# Substitutions in a nanobody against an Acinetobacter DUF7674 protein

The target is a DUF7674 domain-containing protein from an unclassified Acinetobacter.

Target sequence, possibly a single domain of the protein: MINQEIFFDKLFDLVPKLRLFYENEKMEWLPDNPPVTFLMSNLAREILKERFDIDIFSKLFIIIEDGVNSEKIGDAVATGFLESLYFNSNNLEKKMFLSLMGVNSKTYIISLCEFHGISL

Starting nanobody, numbered sequentially rather than by an antibody scheme: QVQLQESGGGLVQAGGSLTLSCAVSGLTSSNPATGWFRQAPGKEREFVAAIRWGDGSTYYTDSVKGRFTISRDNAKNTVFLQMNSLKPEDTAVYYCAASDHFFEEFVHRRPLYVYWGQGTQVTVSS

Folding the sequences together gives this model.
């Protein structure tokens, strides 16, 4: 079962520069700990600032799907990371991301779009 | 693209009133919050007030309770800060800020807010 630490470790192995961003975010929140949903949302926005190729995004969506399926962190990955990544992306990226999403990730985005009246 | 645009700042006499507005566009999350922060010269940006979009719950720093009121026009996606009984120590640049995610216990925390306006100057003369 993937937990928060494993999810972040996989993410940082794929995109190493996110580790410094993550540590800086945690420092800004001291003495509190930032909400995990918030951290995931911010990490997704940082990823969109980079021009990664499809191979990197393909691996990313495997990590996301594992996270979405987790009983421990699935809600945070879906509502924080996946939502932020998809809805802050441009139209070309949205098409690519939909093609790379695992089953539960795609189901979540489709359901959220139906809830908001957004066409896919 | 989330955009926040403040308006309504200016010069006002102590004891006077002023209303700030923040036009919010592009905020598509289901549970957002909007707040006001202020920064006096030489000081860090500090929390003033926030409103949860879902249920209209409001939050204030102690120094403004009873004097300031935050509100939201749901139809126009505009957030207001009504400032009454203004004091010289209220002089600051006021920033509208927003978060995709409301967390009651952290609503006062600056890093929760990822979208920021450019700020509007409020100057309270004695």
């Amino acid at each position: 079962m993937i937990n928060q630490e494993i999810f972040f470790d996989k993410l940082f192995d794929l995109v190493p520069k996110l580790r410094l961003f993550y540590e800086n975010e945690k420092m800004e929140w001291l003495p509190d700990n930032p909400p995990v949903t918030f951290l995931m949302s911010n990490l997704a926005r940082e990823i969109l600032k980079e021009r990664f190729d499809i191979d990197i995004f393909s691996k990313l969506f495997i990590i996301i799907e594992d996270g979405v399926n987790s009983e421990k962190i699935g809600d945070a990955v879906a509502t924080g990371f996946l939502e932020s990544l998809y809805f802050n992306s441009n139209n070309l990226e949205k098409k690519m991301f939909l093609s790379l999403m695992g089953v539960n990730s795609k189901t979540y985005i489709i359901s959220l779009c139906e809830f908001h009246g957004i066409s896919l | 693209q989330v955009q926040l645009q403040e308006s309504g700042g200016g010069l006002v006499q102590a004891g006077g009133s002023l209303t700030l507005s923040c036009a919010v566009s592009g905020l598509t999350s289901s549970n957002p919050a909007t707040g006001w922060f202020r920064q006096a010269p030489g000081k860090e940006r500090e929390f003033v007030a926030a409103i949860r979009w879902g249920d209209g719950s409001t939050y204030y720093t102690d120094s403004v309770k009873g004097r300031f009121t935050i509100s939201r026009d749901n139809a126009k996606n505009t957030v207001f800060l009504q400032m009454n009984s203004l004091k010289p120590e209220d002089t600051a640049v006021y920033y509208c800020a927003a978060s995709d995610h409301f967390f009651e216990e952290f609503v006062h925390r600056r890093p929760l807010y990822v979208y920021w306006g450019q700020g509007t100057q409020v100057t309270v003369s004695s």

All structures and outcomes here come from computational prediction, and none has been measured in an assay.

## 1. R109M

R109M, in the nanobody's CDR3, is predicted to be damaging. In the starting design, R109 forms a salt bridge with target D32, hydrogen bonds to the backbone of target E28 and W29, and lies against W29. Methionine cannot be placed reliably in the model. It is long and flexible like arginine but has neither the charge nor the hydrogen bond donors, which probably explains the loss. The starting design remains the incumbent.

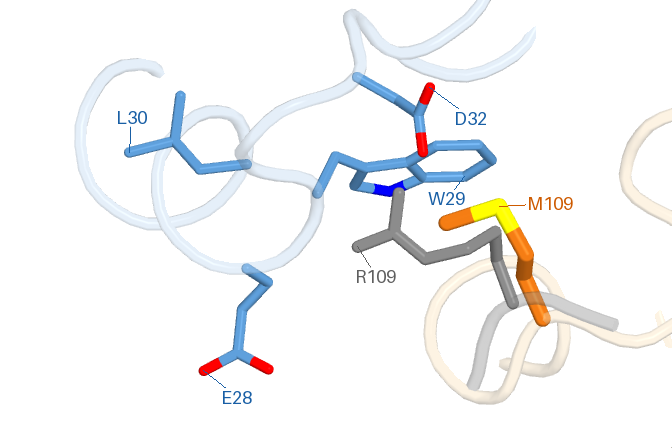
R109M beside target E28, W29, L30 and D32, with the old side chain in gray, the new one in orange and the target's residues in blue. The close-ups each come from a single predicted structure, whose polar contacts are dashed; some don't hold up in repeat predictions, and the text doesn't count them.

## 2. H101F

With H101F, also in CDR3, the modelled interaction gets stronger. The histidine rests against target T37 and S41 and hydrogen bonds to S41. Phenylalanine gives up that bond, keeps both neighbours and also reaches target F38. Extra nonpolar contact along this helix seems to be worth more than the polar link to the serine. H101F is carried forward.

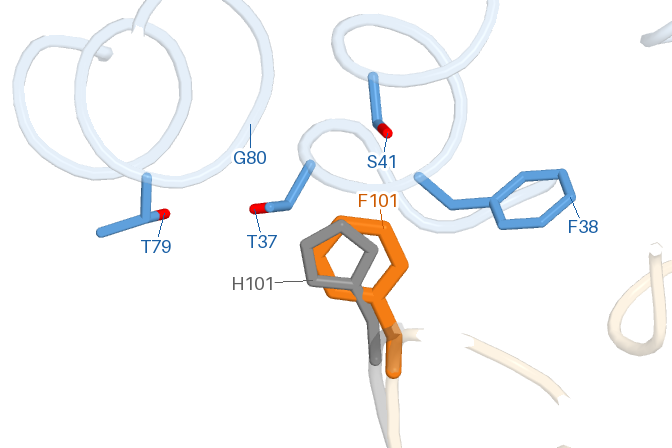
H101F with target T37, F38, S41, T79 and G80.

## 3. F103M/Y115Q

The CDR3 pair F103M/Y115Q underperforms the incumbent in silico. F103 contacts target P35, while methionine spreads across target W29, P35 and F38. Binder position 115 only grazes target R45, as either tyrosine or glutamine.

Elsewhere, binder F106 loses contact with target P35, and binder V114 with target F38. The methionine may gain its wider reach at its neighbours' expense, although the effects of the two substitutions cannot be separated. Neither is kept.

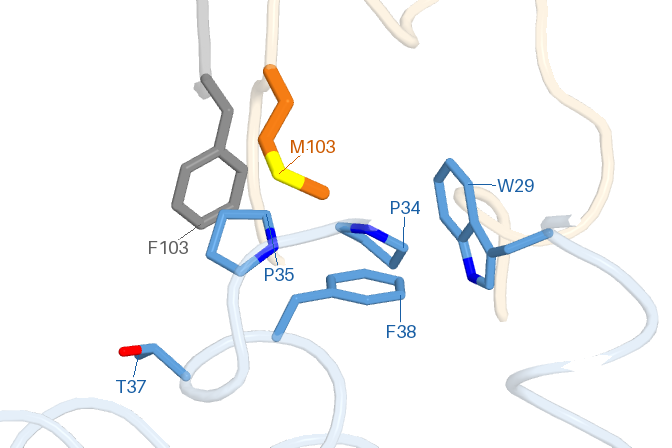
F103M among target W29, P34, P35, T37 and F38.

## 4. P111R/L112R

P111R/L112R is predicted to be severely damaging. In the incumbent's CDR3, P111 sits against target E28 and W29, and L112 against target W29 and F38. Neither arginine has a dependable modelled position.

Although the acidic E28 might look like a partner for arginine, much of this surface is aromatic. Replacing compact nonpolar residues with long charged ones plausibly spoils the fit, but either substitution could be responsible. Both are dropped.

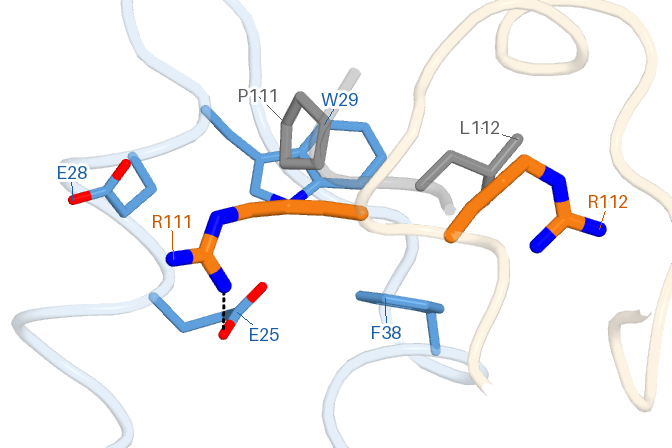
P111R/L112R near target E25, E28, W29 and F38.

## 5. L112I

L112I makes the modelled interaction much weaker. Isoleucine touches target W29 and F38 just as leucine does, so the contacts do not explain the result. One possibility is shape: isoleucine branches next to the backbone, which changes both where its bulk lies and which loop conformations it allows. Equal size and similar hydrophobicity do not make these residues interchangeable here, and the binder keeps L112.

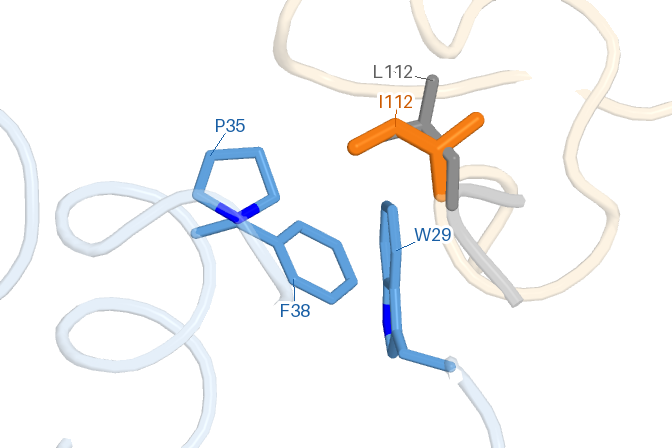
L112I next to target W29, P35 and F38.

## 6. P111M

The design carrying P111M underperforms in silico. Methionine preserves the proline's contacts with target E28 and W29, and binder F101 picks up target G80. However, binder R109 loses its hydrogen bond to the backbone of target W29.

Proline restricts the backbone, so it may help hold this stretch of CDR3 in a shape that presents R109 well. The incumbent stands.

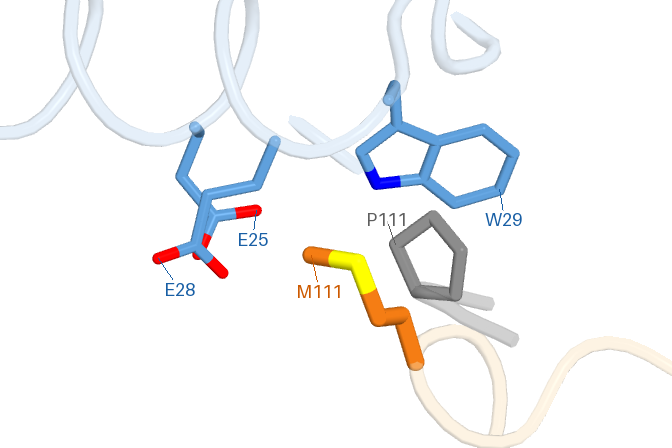
P111M alongside target E25, E28 and W29.

## 7. F101S/R109Y

Combining F101S/R109Y weakens the modelled interaction sharply, and neither new side chain can be located with confidence. Serine removes the ring that covers target T37, F38 and S41. Tyrosine replaces an arginine that, in the incumbent, pairs with target D32, leans on target W29 and hydrogen bonds to the backbone of W29 and L30.

The design therefore sacrifices both nonpolar packing and a charge pair, and how the cost divides between them is unknown. It is discarded.

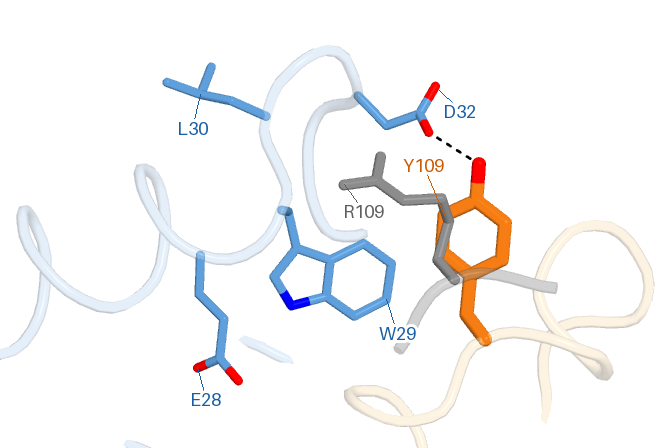
R109Y with target E28, W29, L30 and D32.

## 8. R109K/L112Y

R109K/L112Y underperforms the incumbent by a wide margin in silico. The model gives no trustworthy placement for either residue, so any explanation rests on what is removed.

Lysine keeps the positive charge that suits target D32, but lacks the flat guanidinium group with which arginine can donate hydrogen bonds in several directions. Tyrosine brings a larger, stiffer side chain to the leucine's place against target W29 and F38. Either change could hurt, and neither is carried forward.

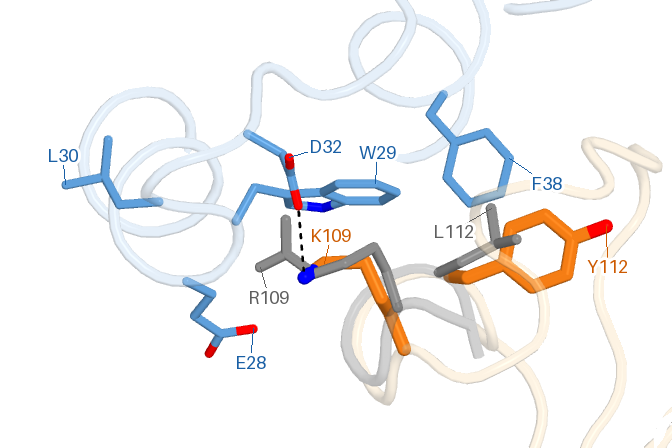
R109K/L112Y amid target E28, W29, L30, D32 and F38.

## 9. F106Y

F106Y, in CDR3, is predicted to be tolerated, leaving the design about level with the incumbent. Tyrosine lies against target W29, D32 and P35, as phenylalanine does. Binder Y115 also gains a hydrogen bond to target R45, without any evident net benefit. The shared ring appears to do the work at position 106, with the hydroxyl adding little. The incumbent retains F106.

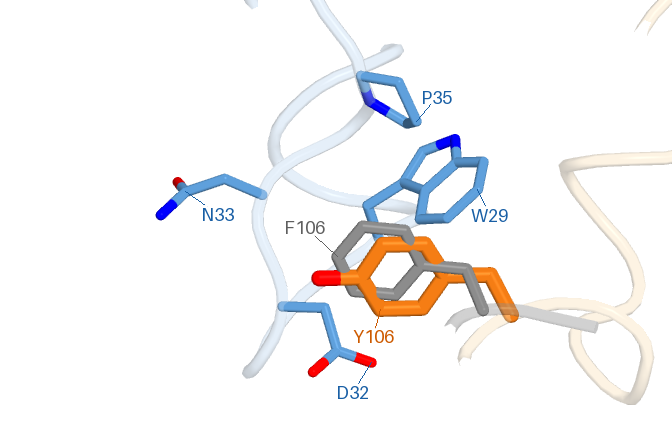
F106Y beside target W29, D32, N33 and P35.

## 10. L112Y

On its own, L112Y is predicted to be damaging. The tyrosine still meets target W29 and F38, but the packing around F38 shifts: binder F103 gains contact with it while binder V114 loses contact. The larger ring may disturb an arrangement that suits leucine, which stays in place.

The loss is smaller than with R109K/L112Y. This suggests that lysine carries a cost of its own in that pair, and that positive charge alone is not enough at binder position 109.

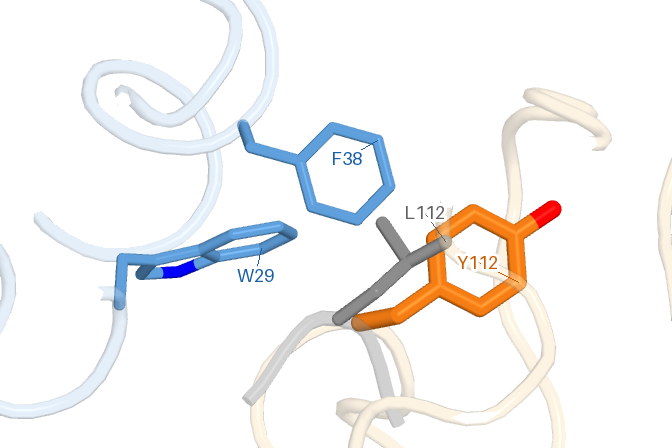
L112Y with target W29 and F38.

## 11. F101Y

The modelled interaction gets weaker with F101Y. Tyrosine keeps the contacts with target T37, F38 and S41, extends to target T79 and G80, and hydrogen bonds to their backbone.

These added contacts do not account for a loss. Perhaps stripping water from the hydroxyl costs more than the new bonds repay, or the longer side chain nudges the ring from its best position. Both histidine and tyrosine offer hydrogen bonds here, and both trail phenylalanine, which is kept.

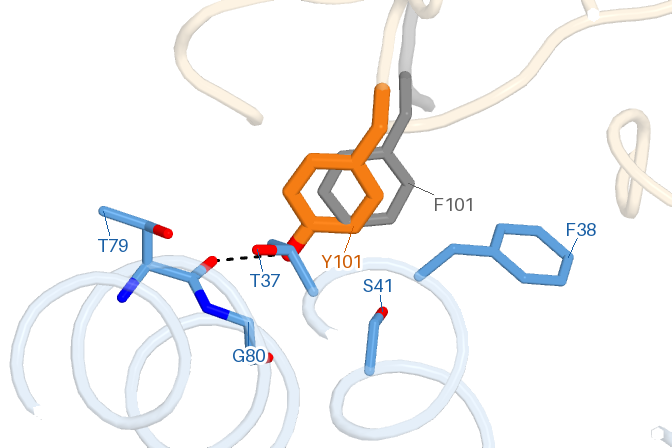
F101Y among target T37, F38, S41, T79 and G80.

## 12. S30R/Y115D

S30R/Y115D outperforms the incumbent in silico. In CDR1, S30 has no consistent contact with the target, whereas arginine forms a salt bridge with target E83 and rests against target H116. In CDR3, aspartate replaces the tyrosine's glancing contact with a salt bridge to target R45, which also pairs with binder D100.

Each substitution places a charge near an opposite one on the target, a plausible source of the gain. Neither is tested alone, so the credit belongs to the pair, and both enter the incumbent.

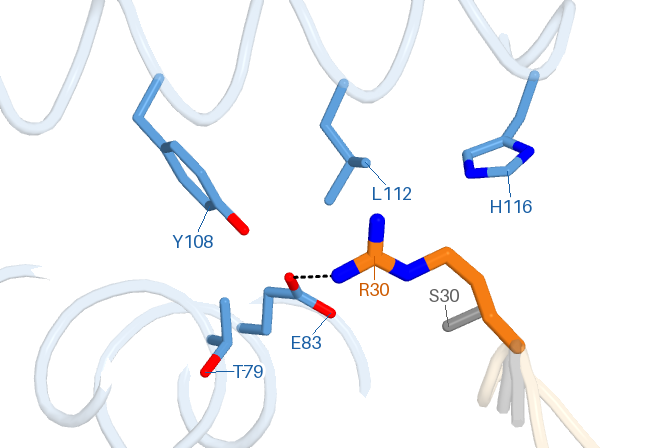
Binder substitution S30R with the target's T79, E83, Y108, L112 and H116.

## 13. F103Y

F103Y is predicted to be advantageous. Both rings sit against target P35, and no new contact explains the improvement. Aromatic faces often interact well with proline rings, and tyrosine may do so more favorably, or its hydroxyl may suit a partly exposed position. This design becomes the incumbent.

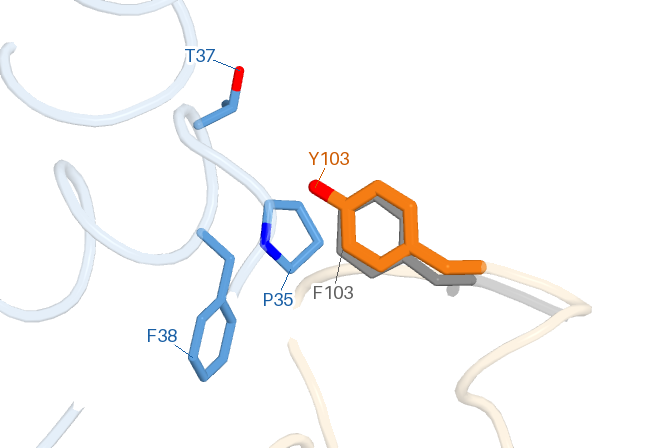
F103Y near target P35, T37 and F38.

## 14. P111F

With P111F, the modelled interaction becomes far weaker. Proline fits against target E28 and W29, while the position of the phenylalanine is left uncertain. An aromatic residue might seem a natural partner for W29, but this one adds bulk and removes the proline's backbone constraint. Together with P111M, the result suggests that compactness or loop geometry matters more here than added hydrophobic surface. P111 is retained.

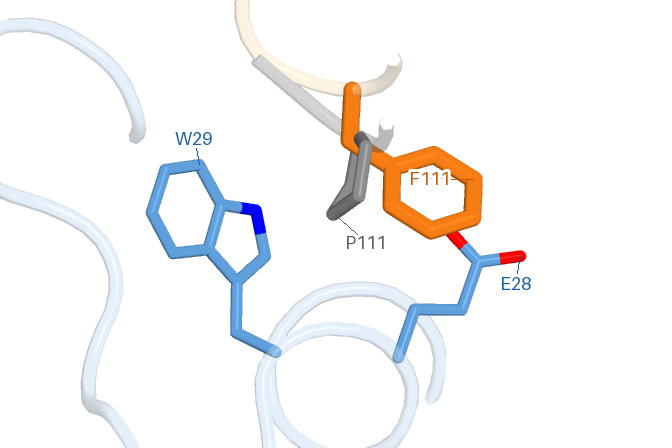
P111F next to target E28 and W29.

## 15. F106A

F106A is predicted to be highly damaging. Phenylalanine spans target W29, D32 and P35, whereas alanine reaches only W29. Since tyrosine covers the same residues and is tolerated, the likely requirement is a side chain broad enough to bridge from W29 to the adjoining target loop. The incumbent is unchanged.

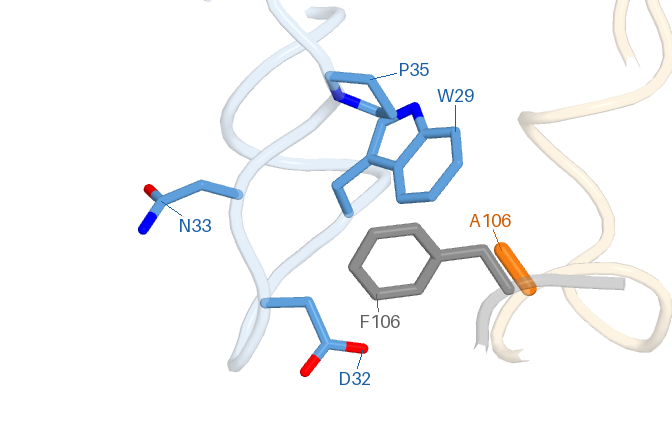
F106A with target W29, D32, N33 and P35.

## 16. Y103I

Y103I underperforms in silico and is not kept. Isoleucine still touches target P35, but binder F106 loses its own contact with that proline, and binder R109 loses its hydrogen bond to the backbone of target L30.

F106 also parts from P35 in the F103M/Y115Q design. An aromatic ring at binder position 103 may therefore help to seat nearby CDR3 residues as well as making its own contact.

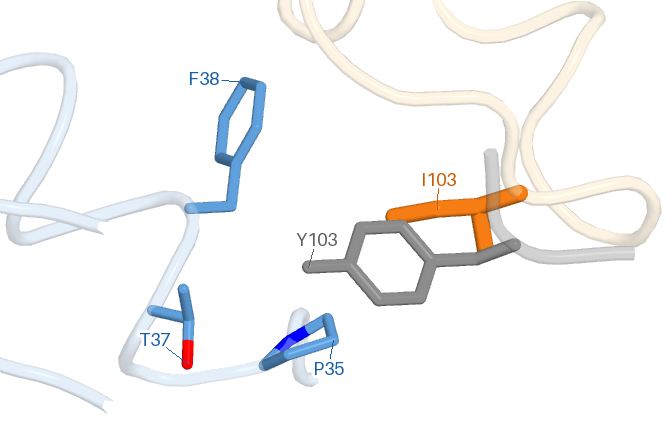
Y103I beside target P35, T37 and F38.

## The final design

The best design overall is design 13, which carries S30R/H101F/F103Y/Y115D. It far outperforms the starting nanobody in silico, and its interface is predicted with confidence.

Final sequence: QVQLQESGGGLVQAGGSLTLSCAVSGLTSRNPATGWFRQAPGKEREFVAAIRWGDGSTYYTDSVKGRFTISRDNAKNTVFLQMNSLKPEDTAVYYCAASDFFYEEFVHRRPLYVDWGQGTQVTVSS

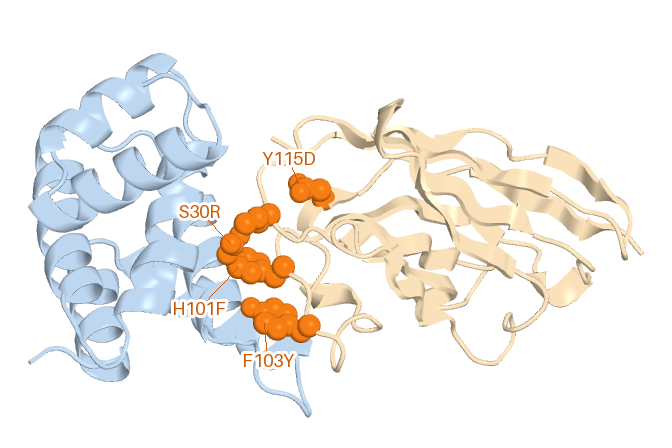
The whole final complex, with the target in pale blue, the binder in pale orange and the side chains that differ from the start as orange spheres.

## What this target wants from a binder

The predictions favor a CDR3 that covers the target's W29, P35 and F38 with closely fitting nonpolar and aromatic side chains. On the binder, phenylalanine is the best residue tried at 101, against target T37, F38 and S41, and tyrosine the best at 103, against target P35. Position 106 takes either ring across target W29, D32 and P35. Proline is preferred at 111 and leucine at 112, both against target W29. Binder V114 contacts target F38 and R45, but is never varied.

Around that patch, the predictions favor complementary charges. Binder R109 pairs with target D32 and hydrogen bonds to the target backbone from E28 to L30, while binder D100, also never varied, and D115 pair with target R45. D115 is supported only together with binder R30, whose contacts with target E83 and H116 do not appear in the final modelled interface and are less certain.

The changes to avoid, by these predictions, are replacing binder R109 or P111, altering the branching or bulk of L112, removing the ring at 103 or 106, and making 101 more polar. Extra contacts alone are a poor guide on this surface, so check what each substitution does to the packing and hydrogen bonds of its neighbours.